Target, the bacterial toxin RelE: MYELILSPDAEKALSKLQRSDRKLFKQIASAIDQLAGDPFLGKPLVENLKGFHSYRVRDYRILYEIENKFLRVLILQIQHRKEVYR

Starting nanobody: QVQLQESGGGLVQAGGSLRLSCAASGSTFRFNSAGWYRQAPGKEREQVAGIYFRSIIEYADSVKGRFTISRDNDTVYLQMNSLKPEDTAVYYCAAVRGRISAPINGYDYWGQGTQVTVSS

Here is the predicted structure of the unmutated complex.
């Protein structure tokens, strides 16, 4: 089981979801917990995002980094797919 | 091994306040999510409040505006104001170490409960 760390941006996104769409919040929270159990479930990213991973939940993406040496998963962003252009 | 222990329960007059605390007995204990549940006689246990990770907070409709969940390192609190007789119940603390999806996947650790009795 990897240790979970949420960035301030990721925590804000989850808090907003909890208030606006509790069902989606639960789905994304469950996905984050699955990543703590097996962080290699997401897709590794390439080019300018090499070293990061992405995991899809409905119309959202969870952007995260695996610090395998320290057994940590850093949840960096949780964004609607249309907003993840960069 | 890890046992959560509630404190701060008791008898209080309607309109009064109580502050519940919950801490792990034994060694150091870190949790990602915690919550407070209550169970009145003859009723099912219900979630009163949850705090997910550090600041993602949820309340049951019946206690919004009156109860406040908070945390400090590895201690979780429930401030209960404007208490009503229908708040009478055994209050349980619950926590999970490595997850934040406790509302879906449940909690791994539970306290023994503390009685809160609100008299009219």
């Amino acid at each position: 089981m990897y240790e979970l760390i949420l960035s301030p941006d990721a925590e804000k996104a989850l808090s907003k979801l909890q208030r606006s769409d509790r069902k989606l919040f639960k789905q994304i929270a469950s996905a984050i917990d699955q990543l703590a159990g097996d962080p290699f479930l997401g897709k590794p990213l390439v080019e300018n995002l090499k070293g990061f991973h992405s995991y899809r939940v409905r119309d959202y993406r969870i952007l995260y980094e695996i610090e395998n040496k320290f057994l940590r998963v850093l949840i960096l962003q949780i964004q609607h797919r249309k907003e993840v252009y960069r | 091994q890890v046992q959560l222990q509630e404190s701060g329960g008791g008898l209080v007059q309607a309109g009064g306040s109580l502050r519940l605390s919950c801490a792990a007995s034994g060694s150091t204990f870190r949790f990602n999510s915690a919550g407070w549940y209550r169970q009145a006689p003859g009723k099912e246990r219900e979630q009163v409040a949850g705090i997910y990770f550090r600041s993602i907070i949820e309340y049951a409709d019946s206690v919004k505006g009156r109860f406040t969940i908070s945390r400090d390192n590895d201690t979780v609190y429930l401030q209960m104001n404007s208490l009503k007789p229908e708040d009478t119940a055994v209050y349980y603390c619950a926590a999970v170490r490595g997850r934040i999806s406790a509302p879906i996947n449940g909690y791994d650790y539970w306290g023994q409960g503390t009685q809160v009795t609100v008299s009219s």

The site comprised the target's N-terminal loop and strand (M1 to L6) and a helical surface running from E11 to A36. All structures and effects on binding described here were computed, and none was tested experimentally. Numbering is sequential along each chain, and all substitutions were in the binder.

The first variant carried R99T+I100L in CDR3. The starting design had no reliable pose, so the old residues had no assignable contacts. The variant ranked lower. It also lacked a pose, leaving the cause unknown.

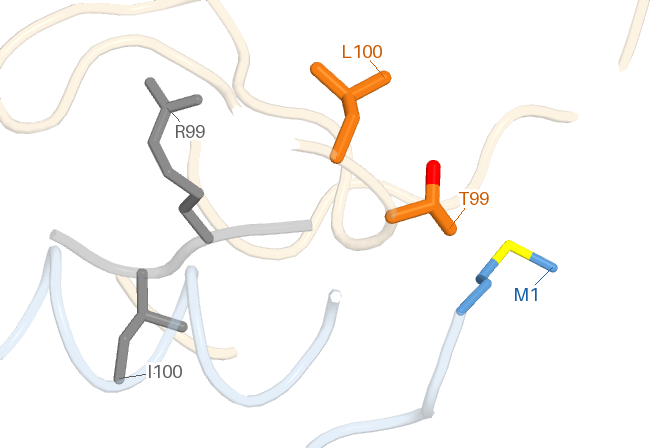
R99T+I100L near target M1, with the old binder laid onto the new pose (old side chains gray, new ones orange, target residues blue). Each close-up shows one of several predicted models, with close polar atoms joined by dashes; a bond that most other predictions lack is treated as absent in the text.

I56F+N105D changed one position each in CDR2 and CDR3, neither with known partners. It ranked below the start, and the added ring and negative charge produced no dependable placement.

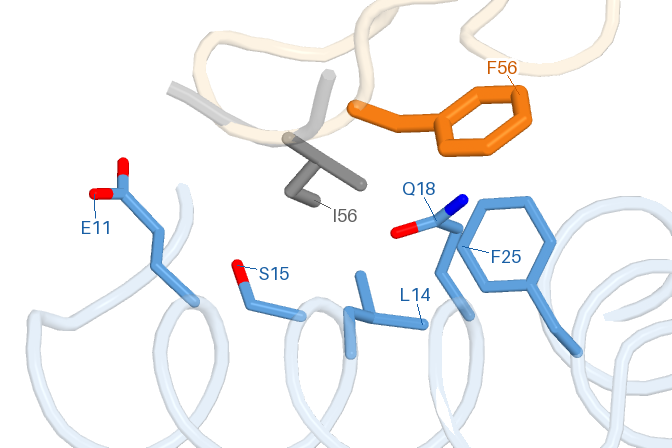
I56F with target E11, L14, S15, Q18 and F25.

S55D+I100K put opposite charges into the same two unplaced loops. The ranking fell, and no interface emerged to explain why.

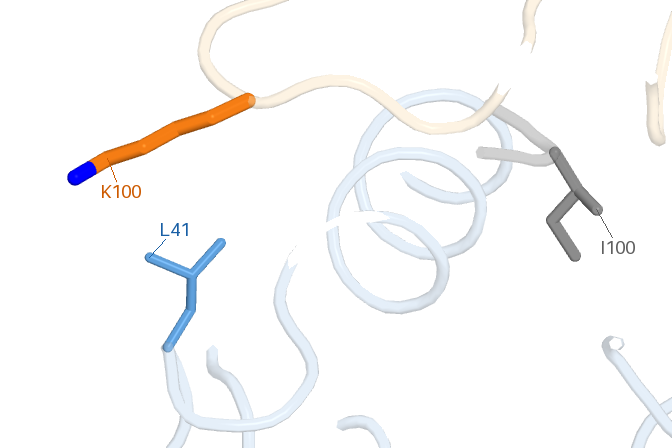
I100K near target L41, with the old binder laid onto the new pose.

I56Y+I57N replaced adjacent CDR2 isoleucines, their contacts unknown, with more polar residues. This variant ranked lower and remained without a convincing pose.

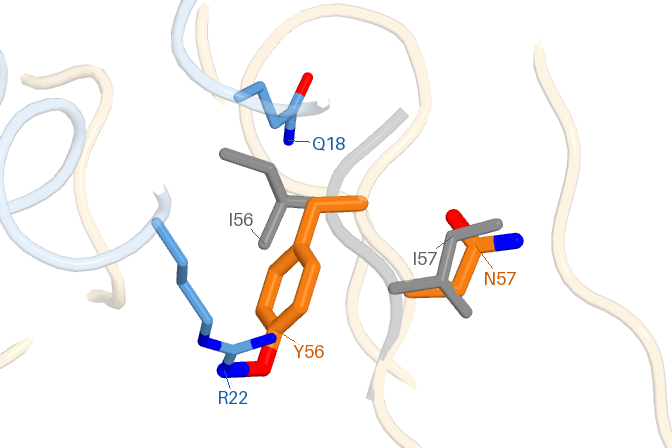
I56Y+I57N near target Q18 and R22, with the old binder laid onto the new pose.

I56S+I57V made the same two side chains smaller. It too ranked lower, its placement uncertain.

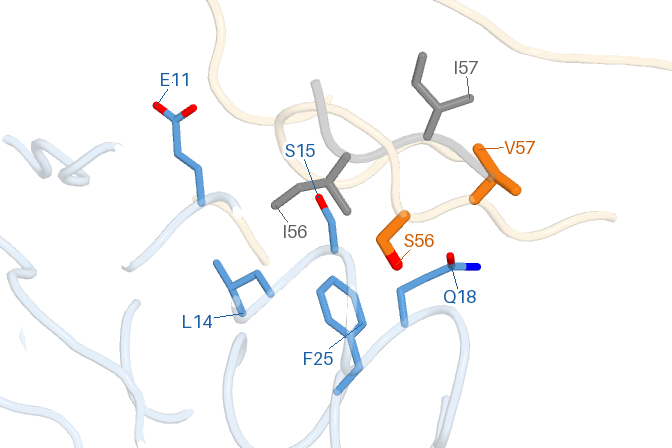
I56S+I57V with target E11, L14, S15, Q18 and F25.

I100Y+S101T enlarged two CDR3 residues with no established partners. The starting design again ranked higher, and the model could not place the variant reliably.

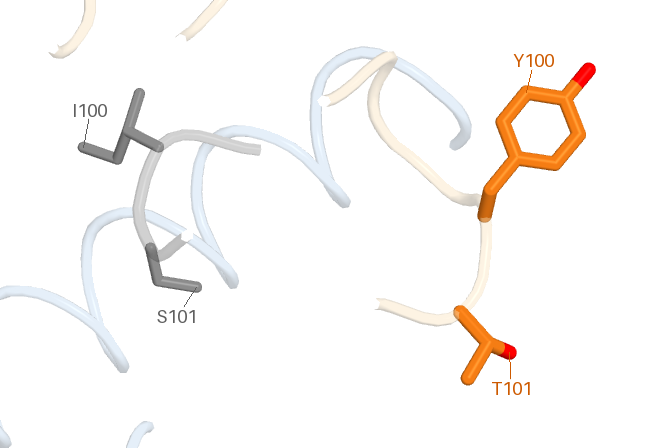
I100Y+S101T, with the old binder laid onto the new pose and no target residue close enough to draw.

F53L+I100L substituted leucine for an unplaced hydrophobic residue in each of CDR2 and CDR3. The pair ranked lower and left the pose unresolved.

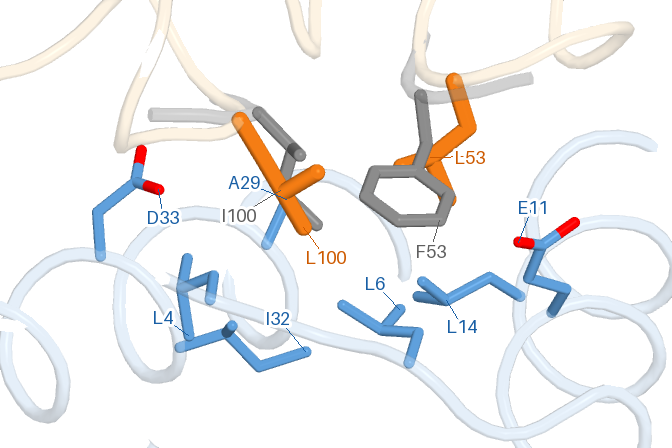
F53L+I100L with target L4, L6, E11, L14, A29, I32 and D33.

I57L+G98N altered CDR2 and gave a CDR3 glycine a side chain, again at positions without known contacts. The variant ranked far higher and became the best design so far. A credible pose appeared, in which L57 only grazed target Q18, while N98 lay against target E3 and hydrogen-bonded to the backbone of Y2 and L4. An asparagine amide can both donate and accept hydrogen bonds, which suits an exposed strand edge. N98 therefore looked like the main contributor, although it was not tested alone.

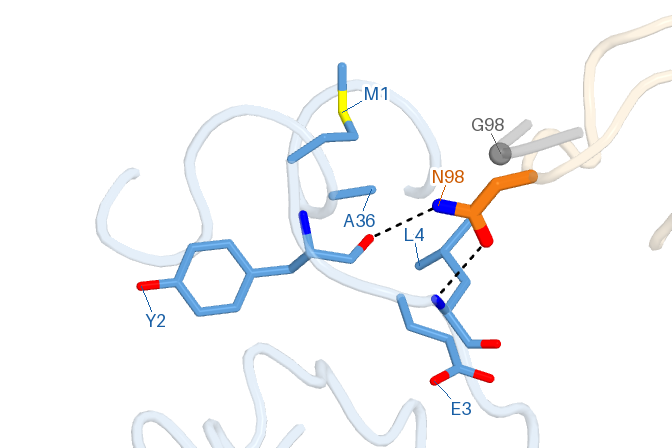
G98N with target M1, Y2, E3, L4 and A36.

N98V+I104Q replaced that asparagine, along with an isoleucine resting on target K26. It ranked far lower. The pose became unreliable, plausibly because valine's side chain cannot hydrogen-bond to the strand, though I104Q may have contributed.

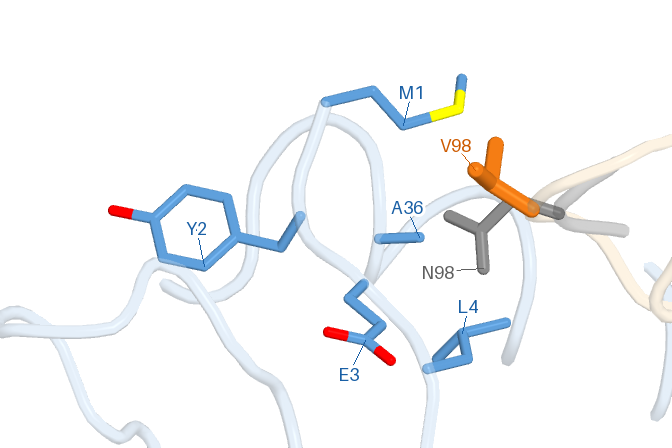
N98V with target M1, Y2, E3, L4 and A36.

Y52R+S55T changed a tyrosine lying on target F25 and a serine hydrogen-bonded to target E11 and S15. The ranking was essentially unchanged, and neither substitution was kept. R52 still covered F25 and T55 retained the hydrogen bonds, although binder I104 lost contact with target K26. Arginine's long side chain and threonine's hydroxyl apparently did the same jobs as their predecessors.

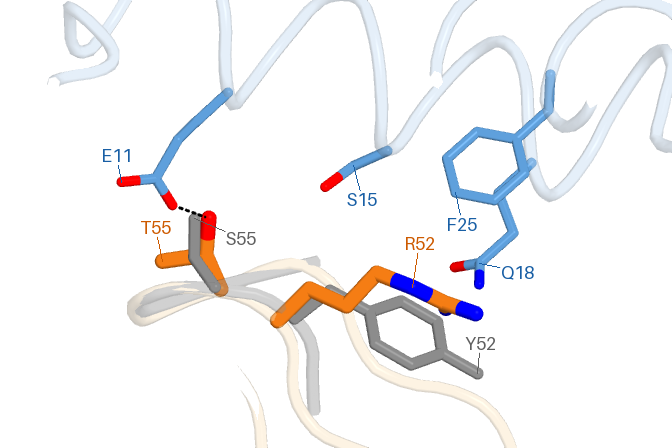
Y52R+S55T with target E11, S15, Q18 and F25.

I56R+N98V exchanged an isoleucine nestled against target E11, L14 and F25, together with the strand-bonding asparagine. This combination ranked far lower. No trustworthy pose remained, as with the earlier N98V variant, and a charge beside L14 and F25 may have added to the cost.

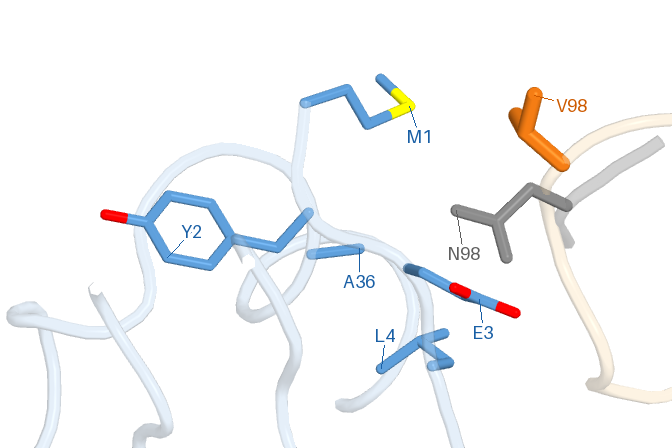
N98V with target M1, Y2, E3, L4 and A36.

Y52M+I56Q replaced two residues that shared target F25, with I56 also touching E11 and L14. The ranking dropped sharply. The pose dissolved even with N98 present. Since position 52 had accepted arginine, polar glutamine on the hydrophobic patch was the likelier cause, but the two effects were not separated.

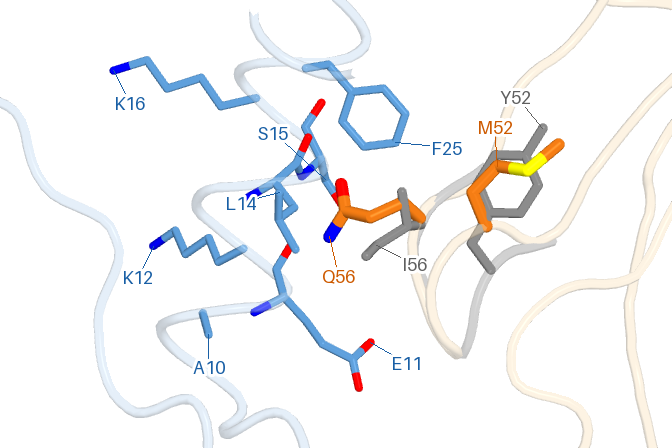
Y52M+I56Q near target E11, L14, S15 and F25, with the variant laid onto the earlier design's pose.

R54S+A102P changed an arginine that formed a salt bridge with target E11 and a hydrogen bond to the L6 backbone, plus an alanine with no persistent contact. The variant ranked higher and became the best design so far. S54 hydrogen-bonded to E11 through both side chain and backbone, while P102 had no lasting partner. Elsewhere, binder E58 and R99 gained salt bridges to target K26 and D33, respectively, and binder I100 reached target L6. Binder S101 gave up its contacts with target A29 and D33. The smaller serine, a proline-stiffened CDR3, or both may have allowed this reseating.

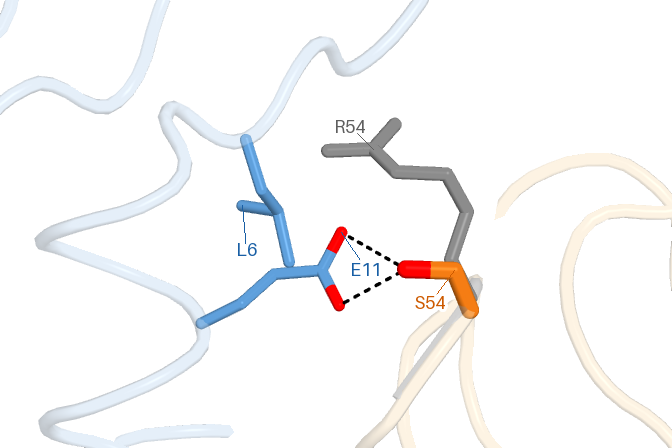
R54S with target L6 and E11.

L57I+S101A changed the leucine grazing target Q18 and a serine that now touched target F25 and hydrogen-bonded to K26. It ranked about level and was not adopted. I57 remained peripheral, while A101 kept F25 and exchanged the K26 bond for a backbone hydrogen bond to D33. Binder I56 and I100 picked up target S15 and L4, respectively, but binder R99 lost its salt bridge. The gains and losses seemed to cancel.

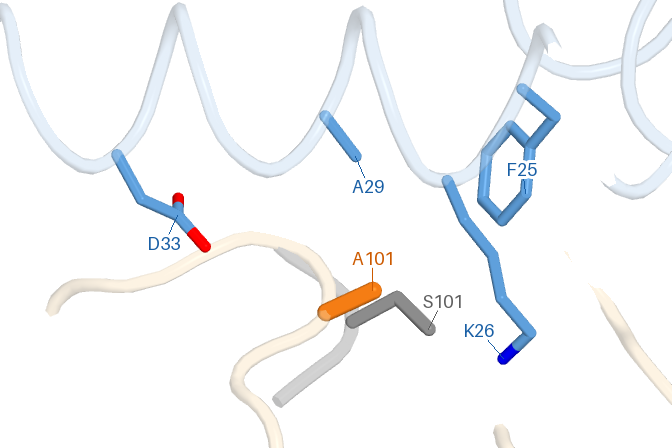
S101A with target F25, K26, A29 and D33.

N98G+S101A removed the amide bonded to the target's Y2 and L4 backbone and the hydroxyl bonded to K26. The result ranked lower. A101 still touched F25, but G98 merely brushed L4, D33 and A36. Because S101A had been tolerated in the previous variant, the missing strand bonds were the more probable cause.

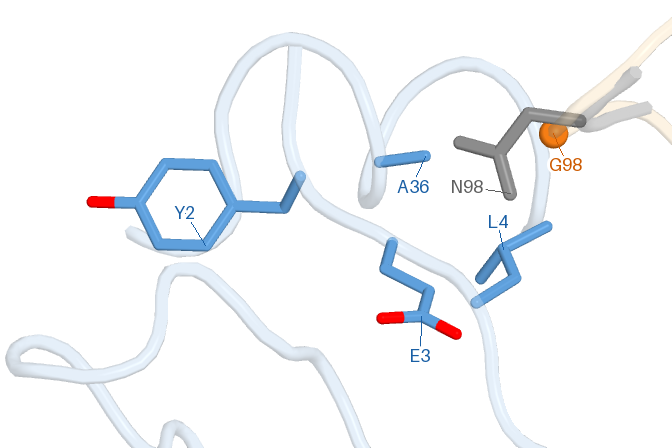
N98G with target Y2, E3, L4 and A36.

A34V+L57I enlarged a CDR1 alanine with no regular target contact and restored isoleucine at the position skimming target Q18. It ranked higher, and both substitutions were carried forward. V34 had no steady partner either, and I57 still only skimmed Q18, so the contacts did not explain the gain. Valine might have improved packing within the nanobody.

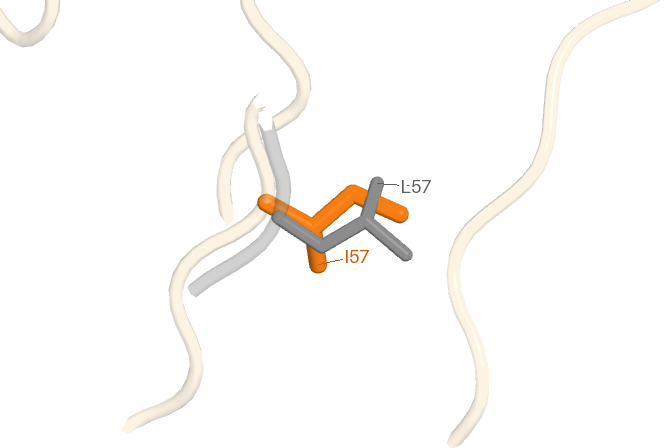
L57I, with no target residue close enough to draw.

N98G+P103D replaced the strand-bonding asparagine and a CDR3 proline with no stable target contact. The variant ranked below the best design so far. D103 found no partner, and G98 made only glancing contact with target L4 and D33. This again suggested a need for the amide, though losing proline could also have loosened the loop.

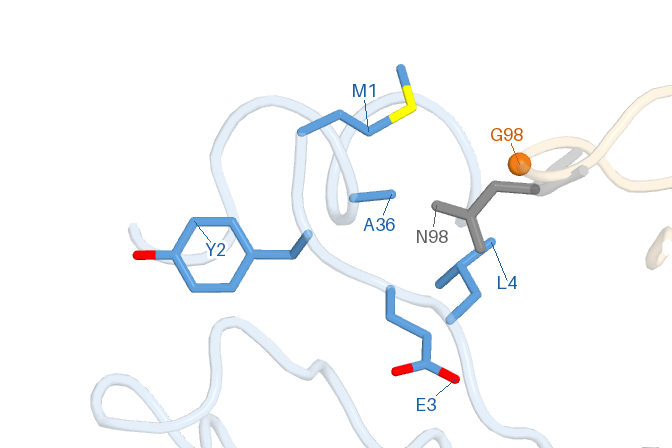
N98G with target M1, Y2, E3, L4 and A36.

E58D+N98G shortened a glutamate that lay on target Q18 and F25 and paired with K26, and again removed the strand-bonding amide. It ranked far lower. D58 kept those contacts and added a hydrogen bond to Q18 and a salt bridge to R22. Binder Q47 gained hydrogen bonds to target R22 and K26, and binder I100 reached target L4. In the binder's framework, D61 lost its salt bridge to R22, and K64 no longer sat near that like charge. The new contacts apparently could not offset the lost strand bonds, and the steeper fall than in other N98G variants suggested that E58D carried its own cost.

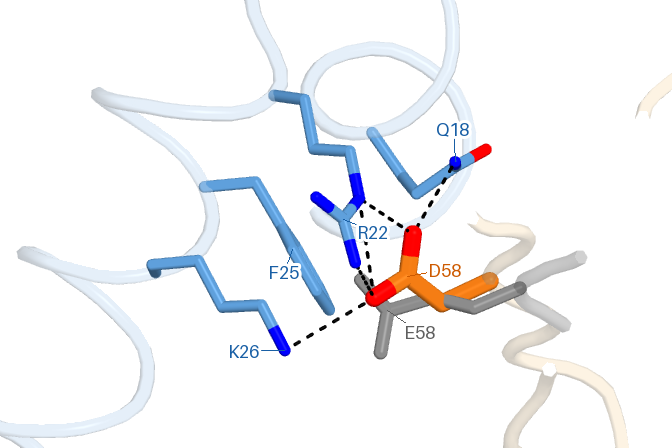
E58D with target Q18, R22, F25 and K26.

Y59Q+R99S changed a tyrosine at the fringe of target R22 and the arginine paired with target D33. The ranking held about steady, and the variant was not kept. Q59 made no consistent contact, S99 hydrogen-bonded to D33, and binder K64 was no longer close to R22. A hydrogen bond seemed able to replace the salt bridge, perhaps helped by reduced repulsion at R22.

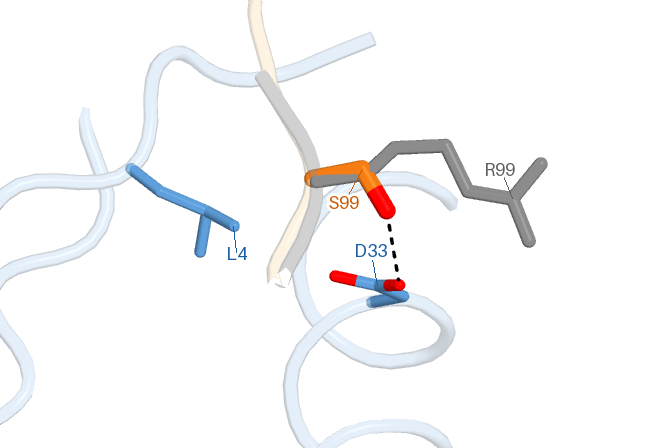
R99S with target L4 and D33.

The best design overall came from the A34V+L57I variant and differed from the start by A34V+R54S+G98N+A102P, position 57 having returned to isoleucine. It ranked far higher than the start and had a confidently predicted interface.

Final sequence: QVQLQESGGGLVQAGGSLRLSCAASGSTFRFNSVGWYRQAPGKEREQVAGIYFSSIIEYADSVKGRFTISRDNDTVYLQMNSLKPEDTAVYYCAAVRNRISPPINGYDYWGQGTQVTVSS

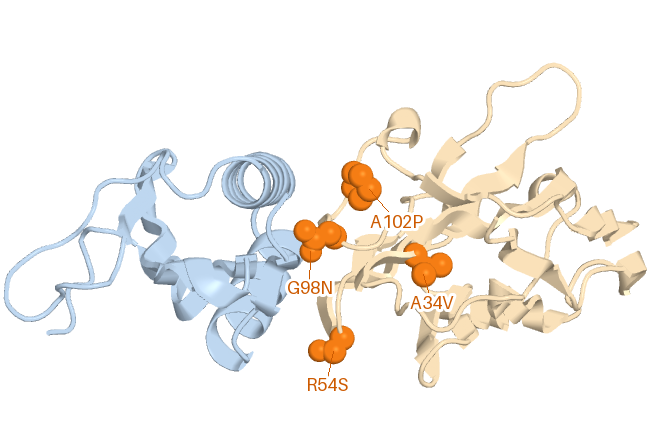
The final complex, with the target pale blue, the binder pale orange and side chains that differ from the start as orange spheres.

The predictions most consistently favored asparagine at binder position 98, hydrogen-bonded to the target's Y2 and L4 backbone. They also favored hydrophobic cover, with binder I56 on target L14 and F25, F53 on L4 and L6, and I100 on L6, A29 and I32, although the last two were varied only before a pose existed. Small hydroxyl-bearing residues at binder positions 54 and 55 suited target E11, while binder E58 and D61 complemented target K26 and R22. Target D33 accepted arginine or serine at position 99, and F25 accepted tyrosine or arginine at 52 and serine or alanine at 101. Binder V34 and P102 accompanied gains without steady target contacts. The changes to avoid, all judged from paired substitutions, were glycine or valine at 98, polar or charged residues at 56, and possibly a shorter acid at 58.